Client: The target is Tox-ART-HYD1 domain-containing protein, with this sequence: MIVYHYTSEKAYNQIMRTREFYPSFFSTALDAAYGEGWYFTDLPPSSSDKELYQLWGQPVPERVKRYLMFDIDESLLQNTRTHVYRLPLETIEGRILKLNLRYTLQRRIVIRFIEGGER

The starting nanobody, numbered sequentially along its chain, is: QVQLVESGGGLVQAGGSLRLSCAASGSIFSTSDLGWYRQAPGKQRELVAAITSDGKTEYADSVKGRFTISRDNAKNTVYLQMNSLKPGDTAVYYCNLEHKRGVKFRIYWGQGTQVTVSS

Predicted complex (target, then binder):
């Protein structure tokens, strides 16, 4: 499925320089129950700021300036709440998601980075 | 958008040579960074060689001195000259194209070509 990670200009520039996407928590207490991992939404960059802010339950203008777009097999994603998906930390050997790799399972591509950009 | 098509793979005896080609469609080849990756059965994909739009090259330690990456911008084609091949070089070889314009960053992949090195 096509999923997006929204982030700041600073974090985006660091990820683009290193090609390394480190795991994190989402910012709400509800996501804390699921733990560290890579958090995504199915809400595209064409979504309004209001729609995206609902993911945090508050306005977060600095956290929605840049996006990373992935195609991830749904079977790897945990739907933690409406529009929020977690890739579990153990899914990626070495705990760092590398943008310049395609991850395979039984010779099938299950994770790939597509593009990054601004909204 | 951009399609990448690898060719030149096949079966070769240890110590032999192959030349891989990857032809790109579209107009962004000359401003993009190109790379060759390989994936052996049961392993994750690894970088083999890369060449920047300004011609700087990088090689994996395991292929230095044996493999040469080159590009022909007039033909929209990147090459991998593989000499002194070893059974450990057996893999599917993929080309990729990384394009950056301002903040936007996108990665394209070819379908792969099989290289088999017999002992």
């Amino acid at each position: 499925m096509i999923v997006y990670h929204y982030t700041s200009e600073k974090a985006y520039n660091q990820i683009m320089r290193t090609r390394e996407f480190y795991p994190s928590f989402f910012s709400t207490a509800l996501d804390a129950a699921y733990g560290e991992g890579w958090y995504f939404t199915d809400l595209p960059p064409s979504s309004s700021d209001k729609e995206l802010y609902q993911l945090w339950g508050q306005p977060v203008p600095e956290r929605v300036k840049r996006y990373l777009m992935f195609d991830i097999d749904e079977s790897l994603l945990q739907n933690t709440r409406t529009h929020v998906y977690r890739l579990p930390l153990e899914t990626i050997e070495g705990r760092i998601l590398k943008l310049n790799l395609r991850y395979t399972l039984q010779r099938r591509i299950v994770i790939r980075f597509i593009e990054g950009g601004e909204r | 958008q951009v399609q990448l098509v690898e060719s030149g793979g096949g079966l070769v005896q240890a110590g032999g040579s192959l030349r891989l080609s990857c032809a790109a469609s579209g107009s962004i080849f000359s401003t993009s960074d190109l790379g060759w990756y390989r994936q052996a059965p049961g392993k994750q994909r690894e970088l083999v060689a890369a060449i920047t739009s300004d011609g700087k090259t990088e090689y994996a330690d395991s292929v230095k001195g044996r493999f040469t990456i080159s590009r022909d911008n007039a033909k929209n084609t990147v090459y991998l000259q593989m000499n002194s091949l070893k059974p450990g070089d057996t893999a599917v070889y993929y080309c990729n194209l990384e394009h950056k314009r301002g903040v936007k960053f996108r990665i394209y992949w070819g379908q792969g070509t099989q290289v088999t090195v017999s002992s």

Consultant: All structures and binding effects here are computed, not measured.

Client: What do R106P and I107R in the nanobody's CDR3 do?

Consultant: The design scores far below the start, with no reliable binding position predicted. Binder R106 originally forms a salt bridge with target E115, while I107 rests against target N100 and F113 and makes a backbone hydrogen bond with I114. Proline removes the charge, and arginine puts one beside an aromatic ring; either could be costly.

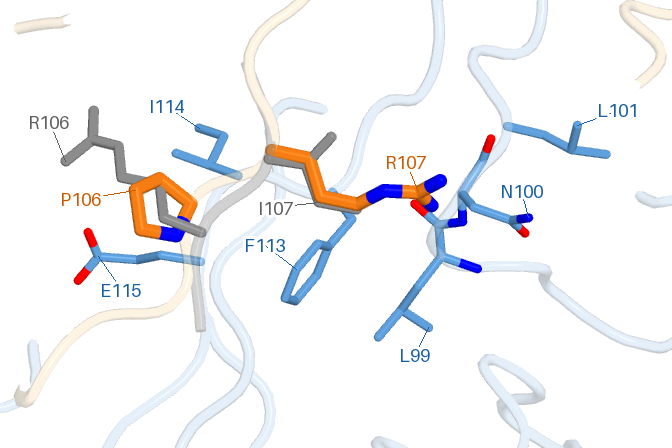
R106P and I107R overlaid on the earlier pose near target N100, F113, I114 and E115, with old side chains gray, new ones orange and target residues blue. Throughout, dashed lines are the polar contacts of just the one model drawn; a bond that most other predictions lack is treated as absent in the text.

Client: What about V103G with F105Y, in the same loop?

Consultant: Predicted binding is greatly reduced, and the pose is uncertain. Binder V103 originally touches target E118, and F105 sits against target M16, R19 and F113. Glycine may loosen the loop, or tyrosine's hydroxyl may suit that largely nonpolar site poorly.

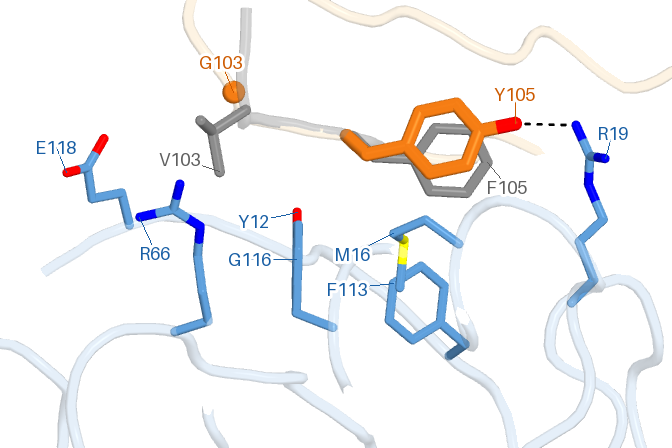
V103G and F105Y near target M16, R19, F113 and E118.

Client: And V103G with K104R?

Consultant: It underperforms badly in silico, without a dependable pose. Arginine keeps the charge that binder K104 uses to pair with target E115. That makes the lost valine a plausible cause, though arginine's different shape could matter too.

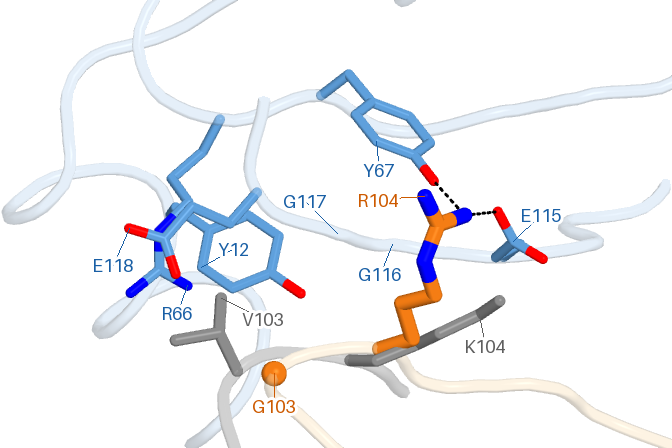
V103G and K104R near target Y12, E115 and E118.

Client: How do F105Q and R106F fare?

Consultant: They score far below the start, and the nanobody's placement is unresolved. A polar amide replaces the ring against target M16 and F113, while a ring replaces the charge facing target E115. Both plausibly mismatch their surroundings.

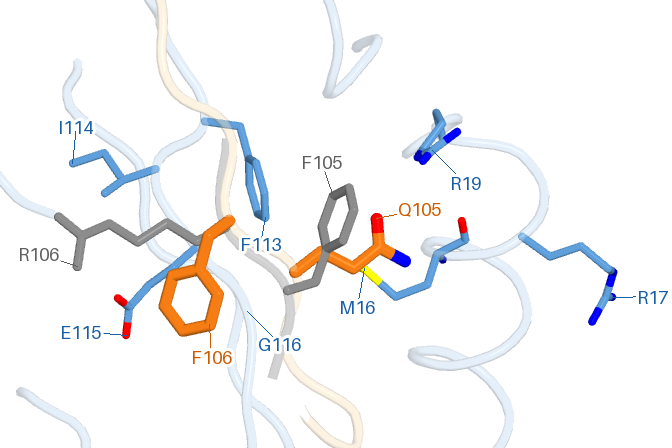
F105Q and R106F overlaid on the earlier pose near target M16, F113 and E115.

Client: What if T31E, in CDR1, accompanies V103G?

Consultant: Predicted binding is sharply reduced, with no trustworthy pose. Binder T31 has no consistent target contact to lose, whereas V103 touches target E118 and hydrogen-bonds through its backbone to Y12. Suspicion falls on the flexible glycine, although the added charge is not ruled out.

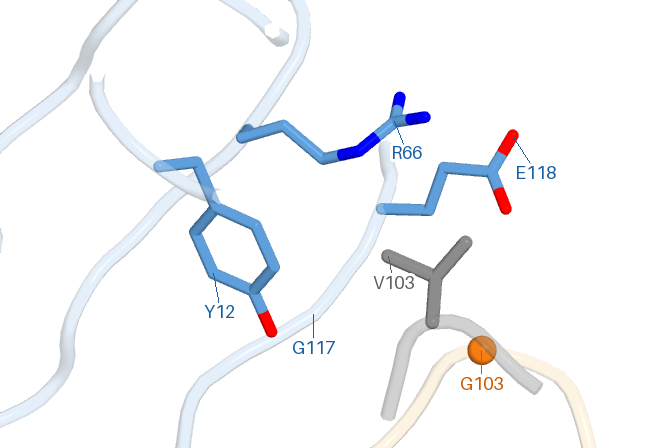
V103G near target Y12, R66 and E118.

Client: What happens with V103I and R106Q?

Consultant: This design falls far below the start in silico and has no settled pose. Isoleucine adds only a little bulk beside target E118, but neutral glutamine cannot keep the salt bridge to target E115. That loss is a reasonable, unproven explanation.

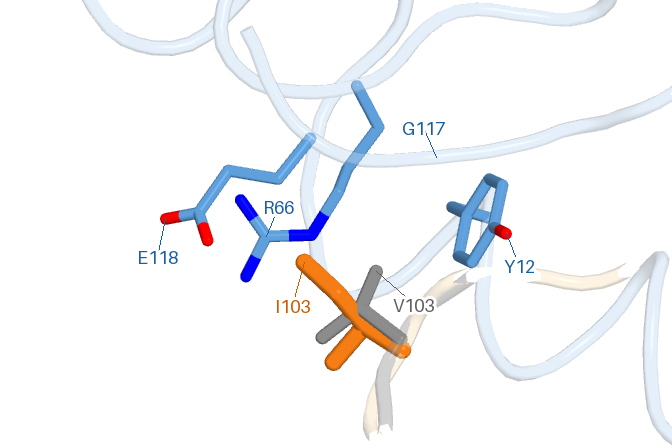
V103I near target Y12, R66 and E118.

Client: And K104S with F105D?

Consultant: Predicted binding is much reduced, leaving the arrangement in doubt. Serine gives up binder K104's salt bridge to target E115. Aspartate puts a small, charged group where a ring meets target M16 and F113, which is probably unfavorable even with target R19 nearby.

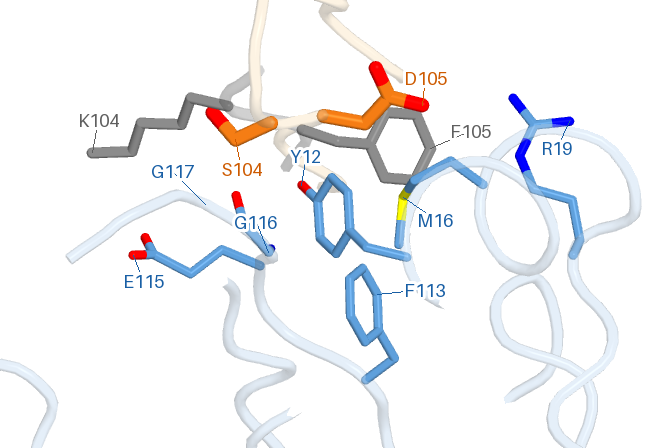
K104S and F105D overlaid on the earlier pose near target M16, R19, F113 and E115.

Client: What do F105W and I107M do?

Consultant: The design outperforms the start in silico and becomes the running best. Binder W105 keeps phenylalanine's contacts, including a backbone hydrogen bond to target G116, and also reaches target Y12, I15, L68 and L99. The larger ring seems to fill a hydrophobic pocket between helix and strands.

Binder M107 retains isoleucine's contacts and adds target L99. Elsewhere, binder K100 gains a hydrogen bond to target M16's backbone, while binder R106 loses contact with target I114. Neither mutation can take sole credit.

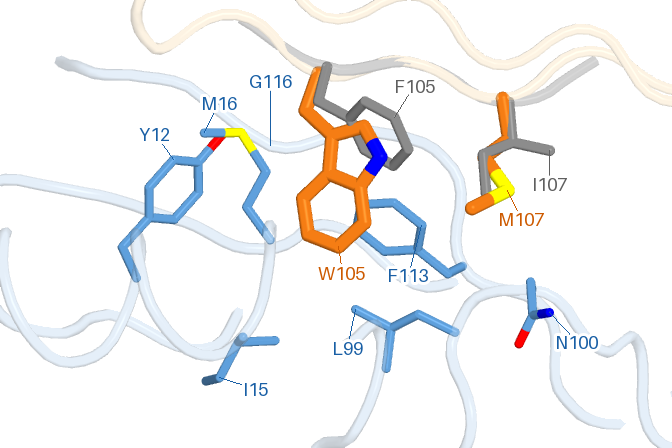
F105W and I107M among target Y12, I15, M16, L99, N100 and F113.

Client: Building on that, how do G102S and W105M compare?

Consultant: They score below the running best. Methionine at binder 105 retains target M16, F113 and the G116 backbone bond, but loses Y12, I15, R19, L68 and L99, suggesting an underfilled pocket. Binder G102 only grazes target M16, and serine finds no lasting partner. Binder K100 also loses its hydrogen bond to M16.

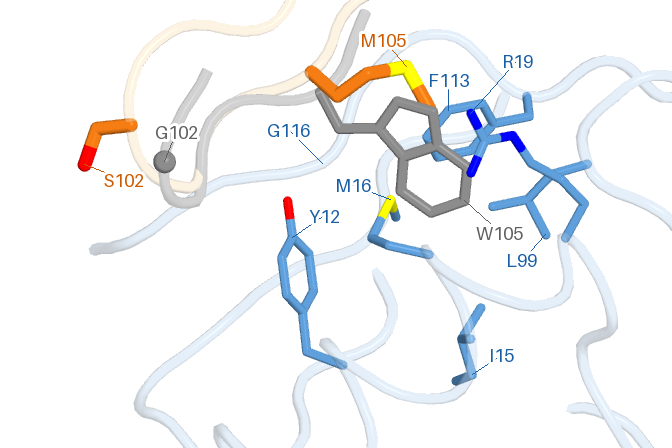
G102S and W105M near target Y12, I15, M16, L99 and F113.

Client: What about G102N with V103P?

Consultant: Predicted binding is improved, making this the running best. Unlike glycine, binder N102 hydrogen-bonds to target N13 and lies firmly against M16 on the helix. Binder P103 preserves valine's contacts in the preceding design: the backbone bond to target Y12 and packing with R66 and E118. The gain may come from the new hydrogen bond, a stiffer loop, or both.

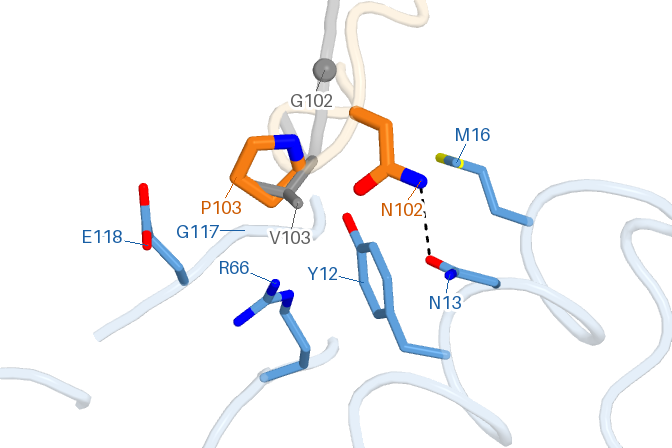
G102N and V103P near target Y12, N13, M16, R66 and E118.

Client: From there, what do P103G and W105F do?

Consultant: The design scores far below the running best. Binder G103 merely brushes target G116 to E118, losing the Y12 bond and R66 contact, and F105 reaches less of the pocket than tryptophan. The framework suffers too: binder Y37 loses target N100 and L101, and binder Q39 loses target T104. The changes may unsettle how the whole nanobody sits.

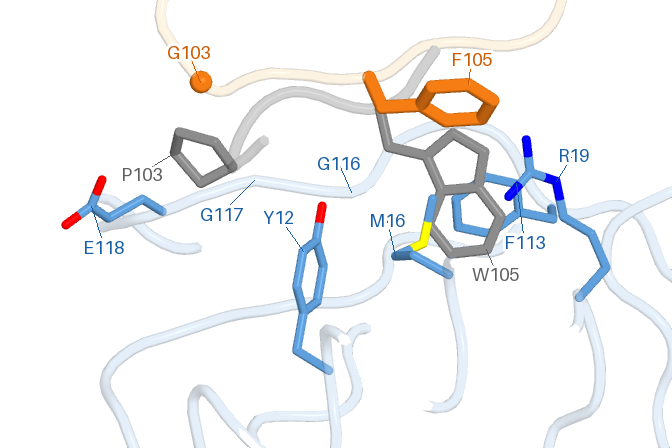
P103G and W105F near target Y12, M16, F113 and E118.

Client: How about D33Q in CDR1 with R101S in CDR3?

Consultant: This pair outperforms the running best in silico and is carried forward. Binder D33 hardly reaches target R19, whereas the longer glutamine hydrogen-bonds to it, so reach may matter more than charge here. Neither arginine nor serine at binder 101 has a steady target contact, leaving any contribution there unexplained. Binder M107 loses its contact with target L99.

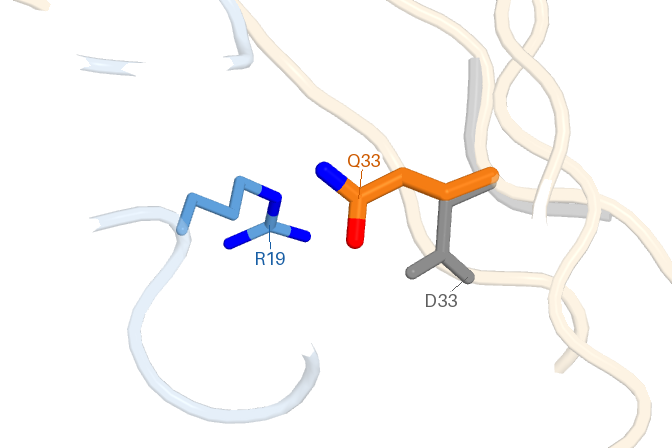
D33Q beside target R19.

Client: What is the result of R106N and M107R?

Consultant: Predicted binding is greatly reduced from the running best, and no pose is convincing. Asparagine cannot replace binder R106's salt bridge to target E115, and arginine brings charge where binder M107 meets target N100 and F113. Either could disturb the loop's pairing with the target strand.

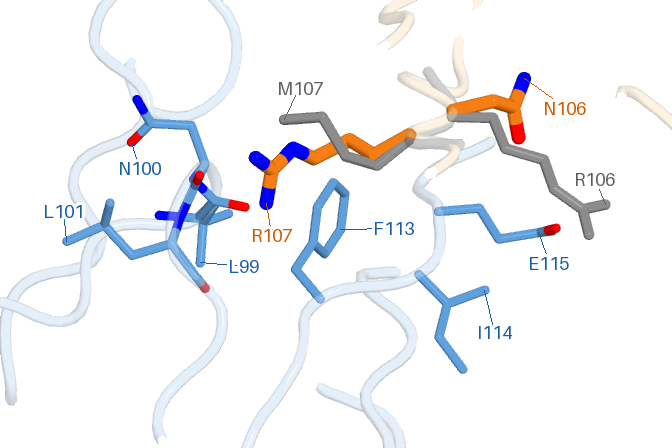
R106N and M107R overlaid on the earlier pose near target N100, F113, I114 and E115.

Client: What do P103G and W105F do with binder Q33 and S101 present?

Consultant: They again underperform heavily in silico. As before, glycine loses the bond to target Y12, and phenylalanine covers less of the pocket. Binder M107 regains target L99, but binder Q33 loses target R19 and binder Y37 loses target N100 and L101. The newer mutations evidently do not compensate.

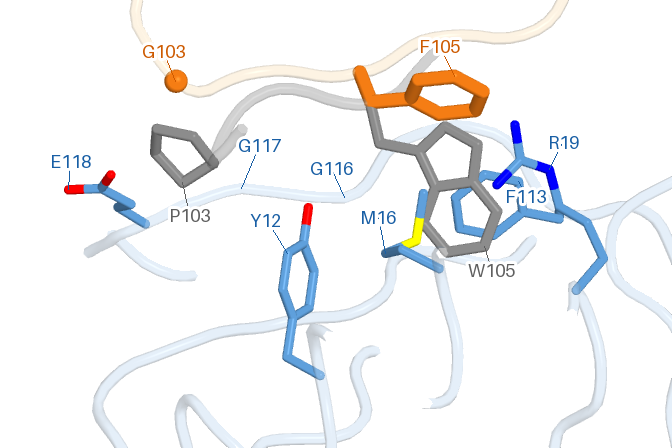
P103G and W105F near target Y12, M16, R19, F113 and E118.

Client: And K104I with R106M?

Consultant: The design lands far below the running best in silico, with an uncertain pose. In the running best, binder K104 only skims target Y12, M16 and G116, while binder R106 holds the salt bridge to target E115. Making both hydrophobic removes the positive charges near that glutamate, a plausible cause.

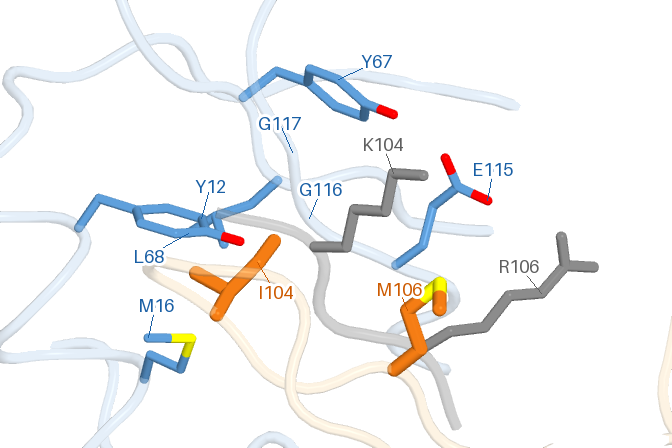
K104I and R106M overlaid on the earlier pose near target Y12, M16, E115 and G116.

Client: What about K100R and P103E in CDR3?

Consultant: Predicted binding is much reduced relative to the running best. Binder R100 keeps lysine's contacts with target M16 and remains near the like-charged R19. Binder E103 trades proline's Y12 bond and packing for a backbone bond to target E118. Binder N102 leaves target N13 and M16, its backbone bonding to R66 instead, and binder W105 loses target R19. The loop appears to shift, perhaps through lost rigidity or repulsion between the glutamates.

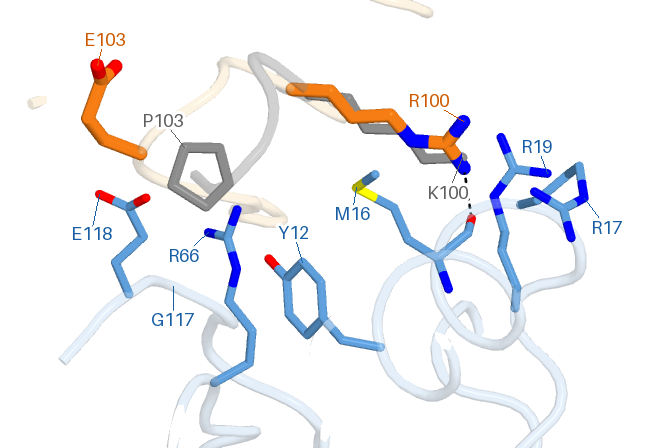
K100R and P103E near target Y12, M16, R19, R66 and E118.

Client: Which design is best overall?

Consultant: The one carrying D33Q, R101S, G102N, V103P, F105W and I107M. It scores far above the start, with a confidently predicted interface: QVQLVESGGGLVQAGGSLRLSCAASGSIFSTSQLGWYRQAPGKQRELVAAITSDGKTEYADSVKGRFTISRDNAKNTVYLQMNSLKPGDTAVYYCNLEHKSNPKWRMYWGQGTQVTVSS

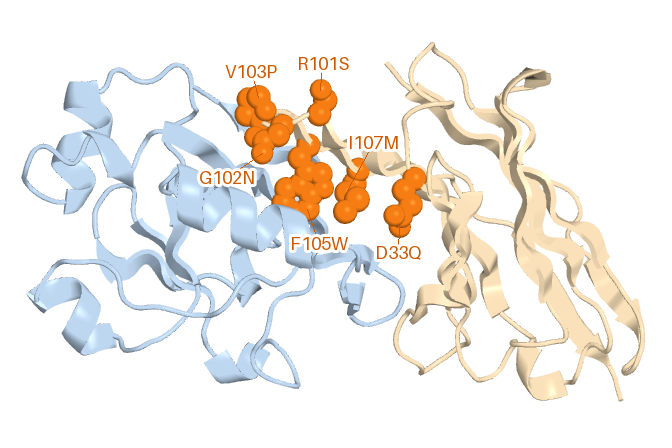
The final complex, with the target pale blue, the binder pale orange and side chains that differ from the start as orange spheres.

Client: So what does this target want from a binder?

Consultant: The predictions favor a CDR3 that pairs with the target strand through backbone bonds at I114 and G116. At binder 105 they favor tryptophan, filling the pocket lined by target Y12, I15, M16, L68, L99 and F113. Binder 106 suits arginine, opposite target E115, and binder 107 a hydrophobic side chain such as methionine, against target F113.

Proline at binder 103 sits well by target Y12, R66 and E118, while amides at binder 102 and 33 reach target N13 and R19. Binder E98 forms a salt bridge with R19, and binder K100 contacts target M16. Framework residues Y37, R45 and W109 cover the target's N100 to R102 loop, and binder Q39 and Q44 bond to target T104 and E93.

The predictions disfavor glycine or glutamate at binder 103, smaller or polar residues at 105, losing the arginine at 106, and arginine at 107. Because every mutation comes paired with another, these preferences for individual positions remain inferences.